# A helical minibinder against a Flavobacteriales START-like domain

The starting design was a 63-residue minibinder whose two helices, joined by a loop, lay against a START-like domain-containing protein from Flavobacteriales. All structures and binding outcomes here were computed, and none was measured in an experiment.

Target sequence: MADKQKIELEFSVKSSVRILYQCLSTSTGLSEWFADDVTIKNDQARFEWDGSVEEAKILGKKQDLFIKYQMLEDEGTDYYFEFAIRIDPLTGDVGLFVTDFAEEDEVDEQSRLWESQINELRHILGG

Starting binder: SLLEEIRELKREYKRARRELRALLENGDIDDPDDTRALKILYRAMKHYKREYRELAREYEREQ

Co-folded model of the target and the binder:
Amino acid sequence: MADKQKIELEFSVKSSVRILYQCLSTSTGLSEWFADDVTIKNDQARFEWDGSVEEAKILGKKQDLFIKYQMLEDEGTDYYFEFAIRIDPLTGDVGLFVTDFAEEDEVDEQSRLWESQINELRHILGG
Amino acid sequence: SLLEEIRELKREYKRARRELRALLENGDIDDPDDTRALKILYRAMKHYKREYRELAREYEREQ
């Protein structure tokens, strides 16, 4: 059992909350940026990258607010990844909050991968 | 042999991780081909790590 460190990242995104949530929670939306192909059915997700398949459970979700995933390899642990949407009360800007977990020596790479992935999401959203 | 397979998988993990770091340093964040390459390298890195750890556990059980 590997010990993982918590990663918490915040990004501003130019999008309506509803459109952003669709990109974080649907087969079609996630297939545009997160993975080559995504299938979501009955609170289970299947992700594919270049023929490599990973499966996850949806641990919880609330429309337009958050969705939390747990990869099958983390089953039985407290590790997960989560997307949450908040509106900045001062500016009205839409914020995307990403929580993930990685082994200590991989935290930097995982955080920077998230930055690249969210940058791709911004392009899809028109930003 | 099992030990030889473990060593080979560890080497592949280190190579994938080195390539990932290089692309993070030298890639273009606005280029979707680079982001896709990062995702693929990251999954390969995780795949190799998972595999050699599984084989290491198998080797220890056989001792």

The site was largely acidic. On binder helix 1, Arg17 and Arg21 formed salt bridges with target Glu109, and Leu20 rested against it. The binder's loop met target Asn119 and His123. On helix 2, Tyr42 touched target Gln110 and Leu113, Lys39 lay against target Trp49, and Arg36, Lys49, Arg50 and Arg53 paired with target carboxylates.

All edits were made in the binder. Each mutant was built from and compared with the parent, meaning the best design up to that point.

## 1. L20K/R36E

L20K/R36E gave a large predicted loss of binding. In helix 1, Leu20 had rested against target Glu109, while Arg36 in helix 2 had formed salt bridges with target Asp36 and Asp50. The mutant could not be placed reliably, so its contacts are unknown. A glutamate facing those aspartates would plausibly be repelled, though the new lysine may also have contributed. The starting design remained the parent.

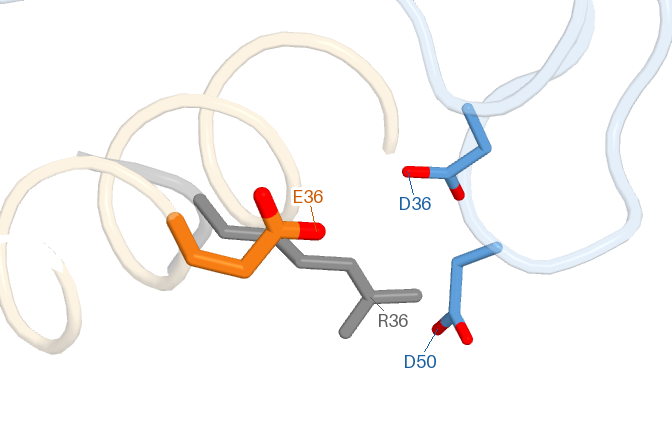
R36E near target Asp36 and Asp50, with the old side chain in gray, the new one in orange and target residues in blue. Dashes in these pictures mark polar contacts in a single prediction; a bond that most other predictions lack is treated as absent in the text.

## 2. P32R/M45N

Computed binding fell sharply with P32R/M45N, both in helix 2. Where Pro32 had only grazed target Glu120, Arg32 formed a salt bridge. Asn45, however, lost methionine's contact with target Glu106, and the binder's Tyr13 lost its hydrogen bond to that residue. The new charge pair evidently did not offset the other changes, and neither edit was kept.

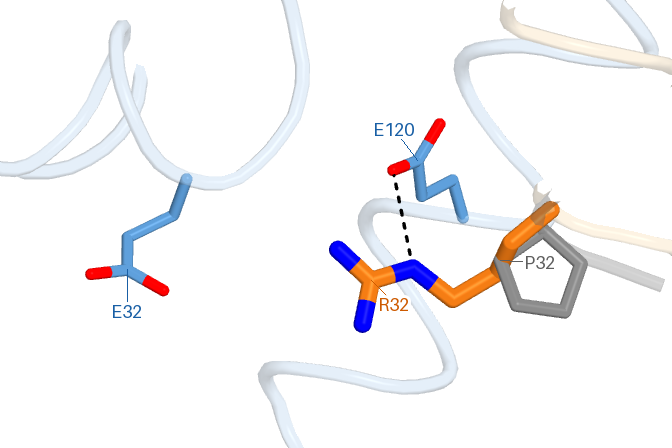
P32R with target Glu32 and Glu120.

## 3. R17Y/K49R

R17Y/K49R was predicted to impair binding. Tyr17 in helix 1 hydrogen-bonded to target Glu109, but gave up arginine's salt bridges to Asp105 and Glu109 and its bond to the Asp105 backbone. Arg49 in helix 2 preserved lysine's pairing with target Glu103 and Glu106. The lost charge at 17 therefore seems the likelier cause. The parent was unchanged.

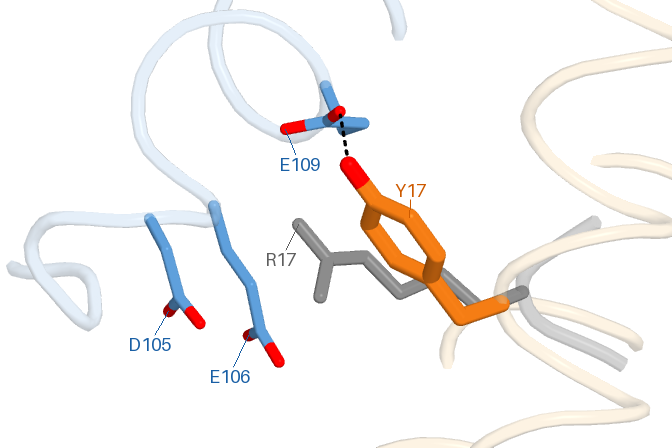
R17Y with target Asp105, Glu106 and Glu109.

## 4. Y42W/R43E

With Y42W/R43E in helix 2, computed binding stayed about level. Trp42 lacked tyrosine's hydrogen bond to target Gln110, but its larger ring reached Glu106 and Glu109 as well as Gln110 and Leu113. Glu43 still lay against target Trp49, though near the like charge of Glu54, and the binder's Lys39 lost its polar links. Wider ring contact may have balanced these costs. The edits were not adopted.

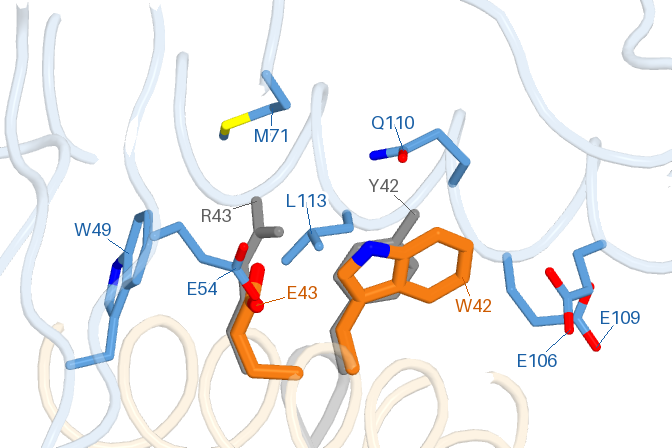
Y42W/R43E with target Trp49, Glu54, Glu106, Glu109, Gln110 and Leu113.

## 5. D30F/K39N

A large predicted loss followed D30F/K39N. In the loop, Phe30 touched target Asn119 but could not reproduce aspartate's hydrogen bonds to Asn119 and His123, and neighboring Ile29 also let go of Asn119. In helix 2, Asn39 hydrogen-bonded to target Trp49 and Gln117 but lacked lysine's links to Glu120 and the Trp33 backbone. Mutant 4 had lost those links without a net penalty, so the disturbed loop may have mattered here. Both edits were dropped.

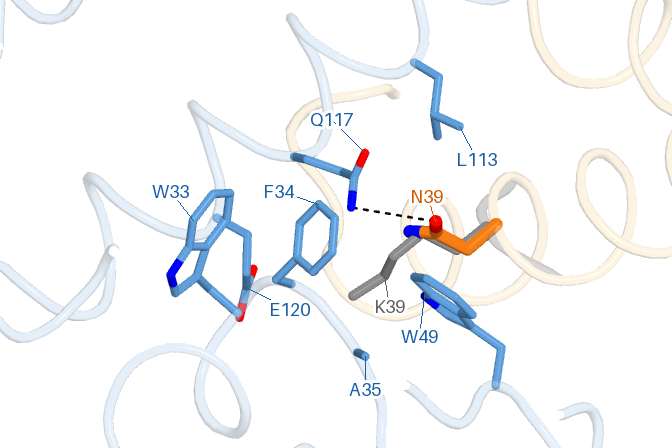
K39N with target Trp33, Trp49, Gln117 and Glu120.

## 6. L20F/Y42F

L20F/Y42F was predicted to improve binding. Phe20 in helix 1 kept leucine's contact with target Glu109 and extended to Leu113. Phe42 in helix 2 gave up the hydrogen bond to target Gln110, yet lay against Glu109, Gln110 and Leu113. Rings from both helices now covered the same leucine and the carbon chain of Glu109, suggesting better burial of nonpolar surface. Their separate contributions were unresolved. This mutant became the parent.

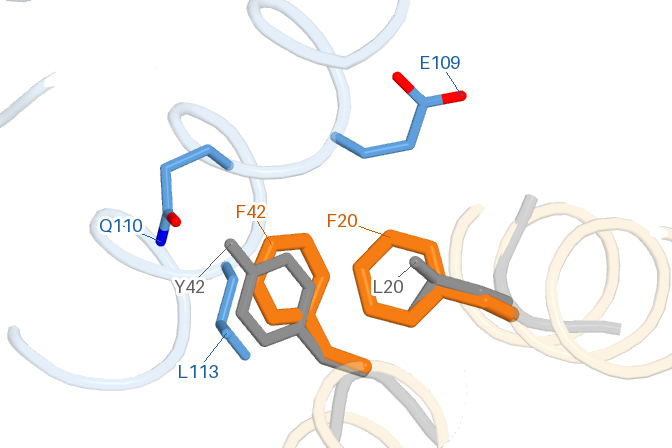
L20F/Y42F with target Glu109, Gln110 and Leu113.

## 7. N26Y/R36H

N26Y/R36H left predicted binding essentially unchanged. Position 26 in helix 1 made no lasting target contact with either side chain. In helix 2, His36 traded arginine's salt bridges with target Asp36 and Asp50 for a hydrogen bond to Asp36, which suggests that a full positive charge was dispensable there. Mutant 6 stayed the parent.

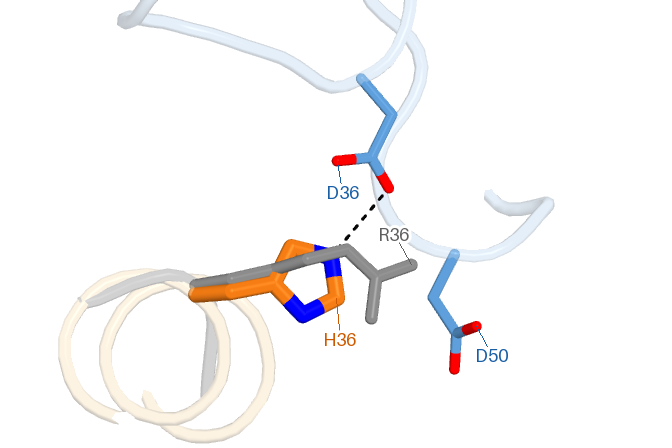
R36H with target Asp36 and Asp50.

## 8. M45F/H47R

Computed binding went up with M45F/H47R in helix 2. The direct contacts explain little: Phe45 brushed target Glu106 and Glu109 where methionine had brushed Glu106, and Arg47 just reached target Ser52 where histidine had made no lasting contact. Elsewhere, the binder's Arg17 and Arg43 gained salt bridges to target Asp105 and Glu54, respectively, so the benefit may have been indirect. Both edits joined L20F/Y42F in the new parent.

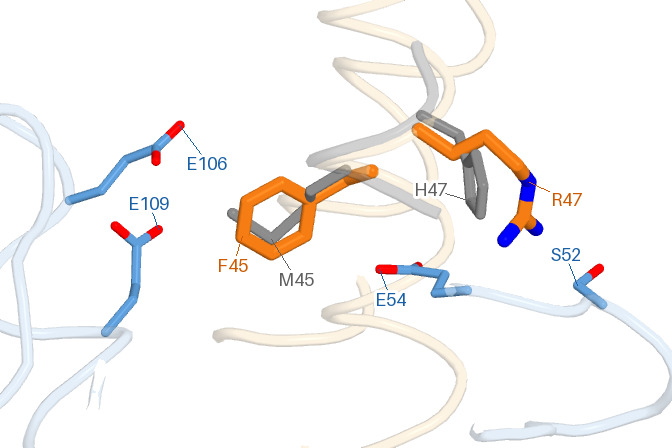
M45F/H47R with target Ser52, Glu54, Glu106 and Glu109.

## 9. F20L/I40T

F20L/I40T was predicted to impair binding severely. Back at position 20, leucine touched target Glu109 but no longer reached Leu113. Thr40 in helix 2 kept isoleucine's contact with target Asp50, and the binder's Arg17 lost its salt bridge to Glu109. Poorer coverage of Leu113 is a plausible cause, although threonine's lower helix propensity could also have counted. The mutant was set aside.

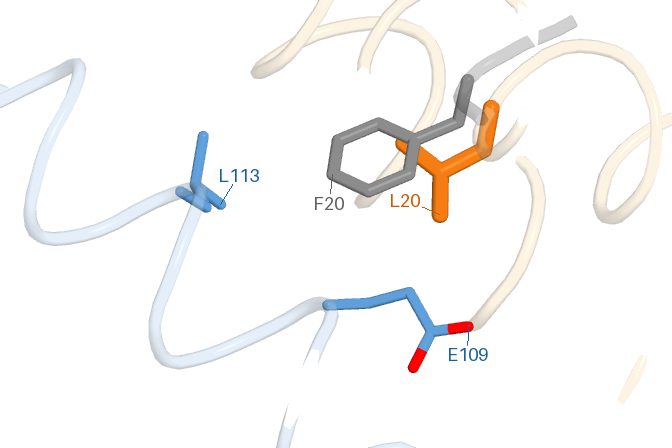
F20L with target Glu109 and Leu113.

## 10. Y13K/R21Y

The helix 1 pair Y13K/R21Y produced a steep predicted loss. Lys13 lost tyrosine's marginal contact with target Glu106. Tyr21 replaced arginine's salt bridges to target Asp108 and Glu109 with hydrogen bonds and leaned against Arg112, while the binder's Phe20 slipped off Leu113. Removing the like charge beside Arg112 apparently did not compensate for the lost charge pairing and packing. Neither edit was retained.

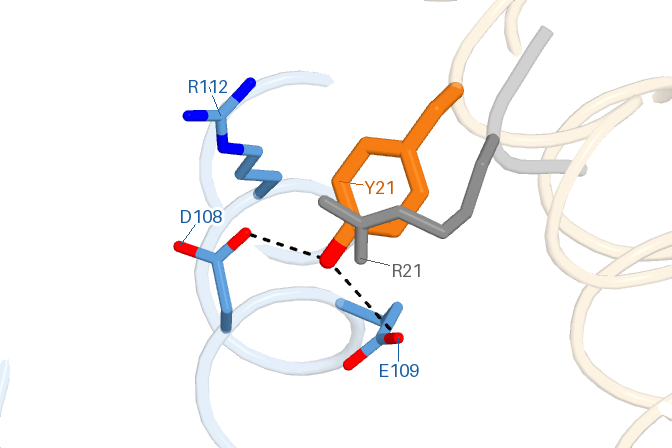
R21Y with target Asp108, Glu109 and Arg112.

## 11. R17A/I29V

Computed binding dropped far below the parent's with R17A/I29V. Ala17 had neither the reach nor the charge to hold target Asp105 and Glu109. In the loop, the shorter Val29 kept isoleucine's contact with target Ser116 but lost Asn119, including the backbone hydrogen bond. The result agreed with mutant 3 in suggesting a need for arginine at 17, though the loop edit could share responsibility. The parent stood.

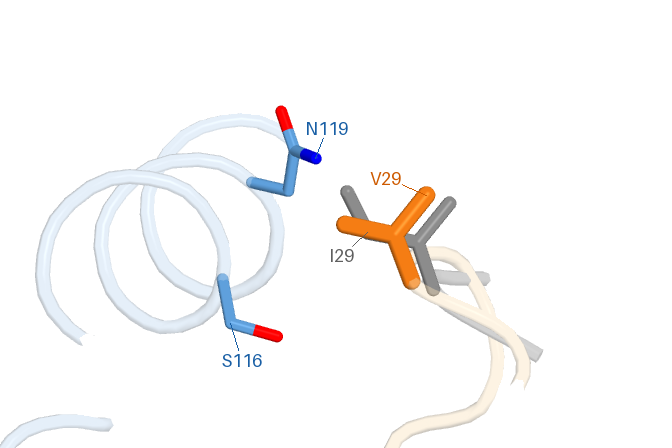
I29V with target Ser116 and Asn119.

## 12. L38H/F42L

L38H/F42L, both in helix 2, led to a large predicted loss. Leu38 had sat at the fringe of target Leu113 and Ser116, and Phe42 had covered Glu109, Gln110 and Leu113. No dependable binding arrangement emerged for the mutant. Removing the ring while putting a polar histidine nearby may have undone the nonpolar center of the interface. The edits were discarded.

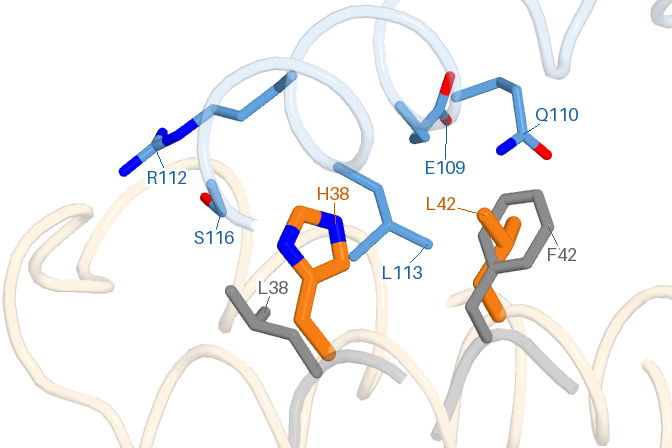
L38H/F42L with target Glu109, Gln110, Arg112, Leu113 and Ser116.

## 13. L24P/I29M

L24P/I29M was predicted to impair binding greatly. Pro24 made a backbone hydrogen bond to target Arg112 in place of leucine's side-chain contact. In the loop, Met29 touched target Asn119 but lost the backbone bond to it and the contact with Ser116. Proline lacks the amide hydrogen a helix uses and may have distorted helix 1, where Phe20 lost target Leu113. The parent was kept.

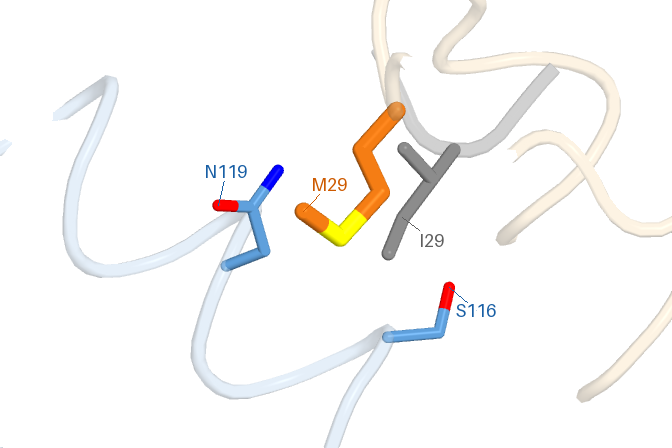
I29M with target Ser116 and Asn119.

## 14. K46F/E62A

For K46F/E62A in helix 2, computed binding went down markedly. Lys46 had formed a salt bridge with target Glu106, whereas Phe46 found no stable partner. Position 62 stayed clear of the target before and after. The binder's Arg43 also lost its pairing with target Glu54. Removing a positive charge from this acidic surface is the more direct explanation, though it was not tested alone. Neither edit went forward.

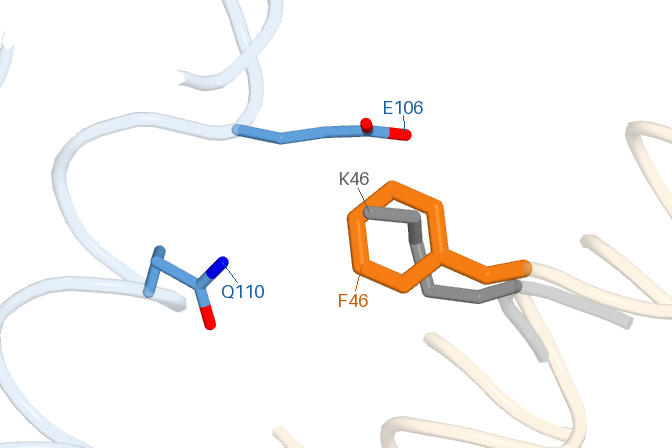
K46F with target Glu106 and Gln110.

## 15. D30N/R36H

D30N/R36H made no appreciable difference to predicted binding. Asn30 in the loop kept the hydrogen bond to target His123 but not the one to Asn119. His36 again bonded to target Asp36 in place of arginine's salt bridges. Both positions seemed to tolerate a neutral side chain that retained a polar link. The parent did not change.

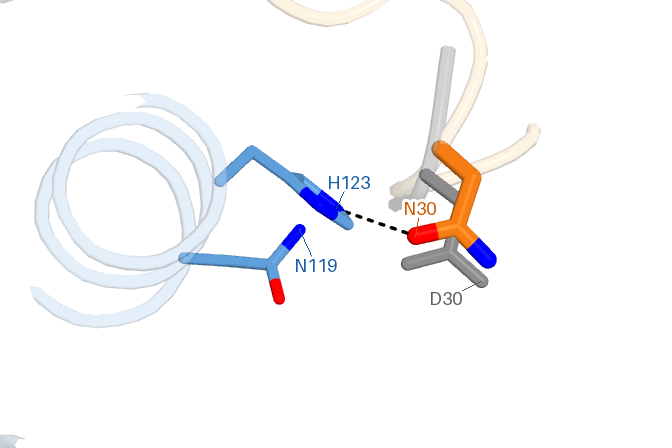
D30N with target Asn119 and His123.

## 16. F20L/K39H

F20L/K39H brought a large predicted loss. Leu20 again fell short of target Leu113. His39 lay against target Trp49 and Gln117 and hydrogen-bonded to them, but lacked lysine's links to Glu120 and the Trp33 backbone. The repeated loss with F20L strengthened the case for a ring at 20, although each occurrence came with another edit. This pair was also dropped.

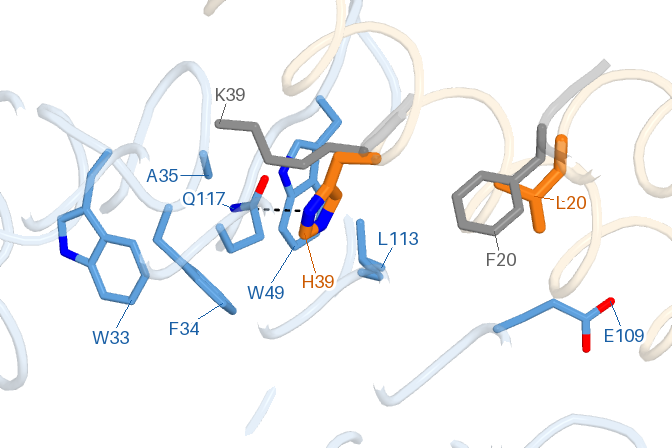
F20L/K39H with target Trp33, Trp49, Glu109, Leu113 and Gln117.

## 17. R36Q/R43E

Computed binding went down steeply with R36Q/R43E. Gln36 only skimmed target Asp36 and Trp49, with neither arginine's salt bridges nor the hydrogen bond histidine had made. Glu43 lost contact with target Trp49 and turned an attraction to Glu54 into a like-charge approach. R43E had been tolerated alongside Y42W, but that earlier parent had no salt bridge from 43 to lose. Weakening both positions together may explain the difference. The edits were not kept.

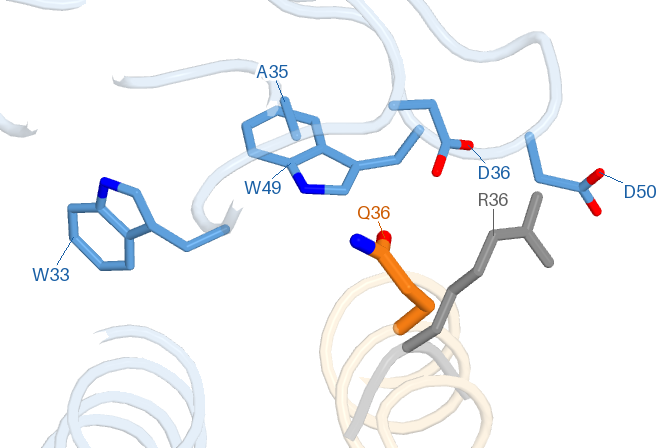
R36Q with target Asp36, Trp49 and Asp50.

## The final design and what the target favors

The best design was mutant 8, carrying L20F/Y42F/M45F/H47R. Its predicted binding was far better than that of the starting design, and its interface was modelled with confidence.

Final binder: SLLEEIRELKREYKRARREFRALLENGDIDDPDDTRALKILFRAFKRYKREYRELAREYEREQ

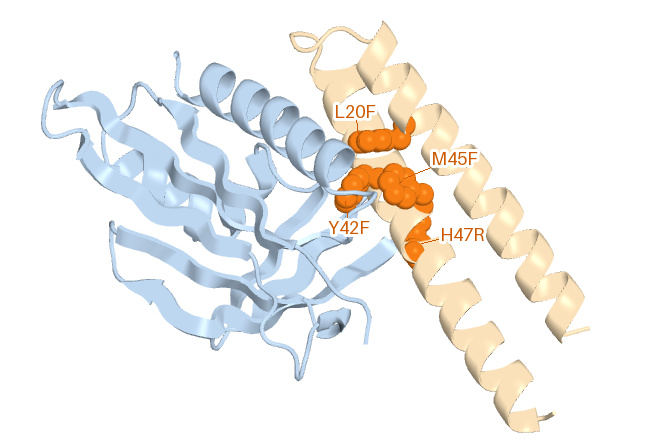
The final complex, with the target in pale blue, the binder in pale orange and side chains that differ from the start as orange spheres.

Because edits came in pairs, preferences at single positions remain inferences. The predictions favor aromatic rings at binder positions 20 and 42, covering target Leu113 and the stem of Glu109. Phenylalanine at both did best, and the tyrosine hydroxyl at 42 appeared unnecessary. Phe45 and Arg47 helped as a pair despite little direct contact.

Around that center, the predictions favor long, positive side chains: Arg17 and Arg21 toward target Asp105, Asp108 and Glu109, Lys39 toward Glu120, Arg43 toward Glu54, and Lys46 toward Glu106. Binder Lys49, Arg50 and Arg53 also paired with target glutamates, but their charges were never removed. Position 36 appeared to need a polar link to target Asp36, from arginine or histidine. In the loop, the favored residues were isoleucine at 29, against target Ser116 and Asn119, and aspartate or asparagine at 30, bonding to His123.

The predictions argue against shrinking the central rings, putting proline within helix 1, or placing a bulky nonpolar residue at 30. They also disfavor exchanging the positive side chains that face the target's carboxylates for acidic or nonpolar ones.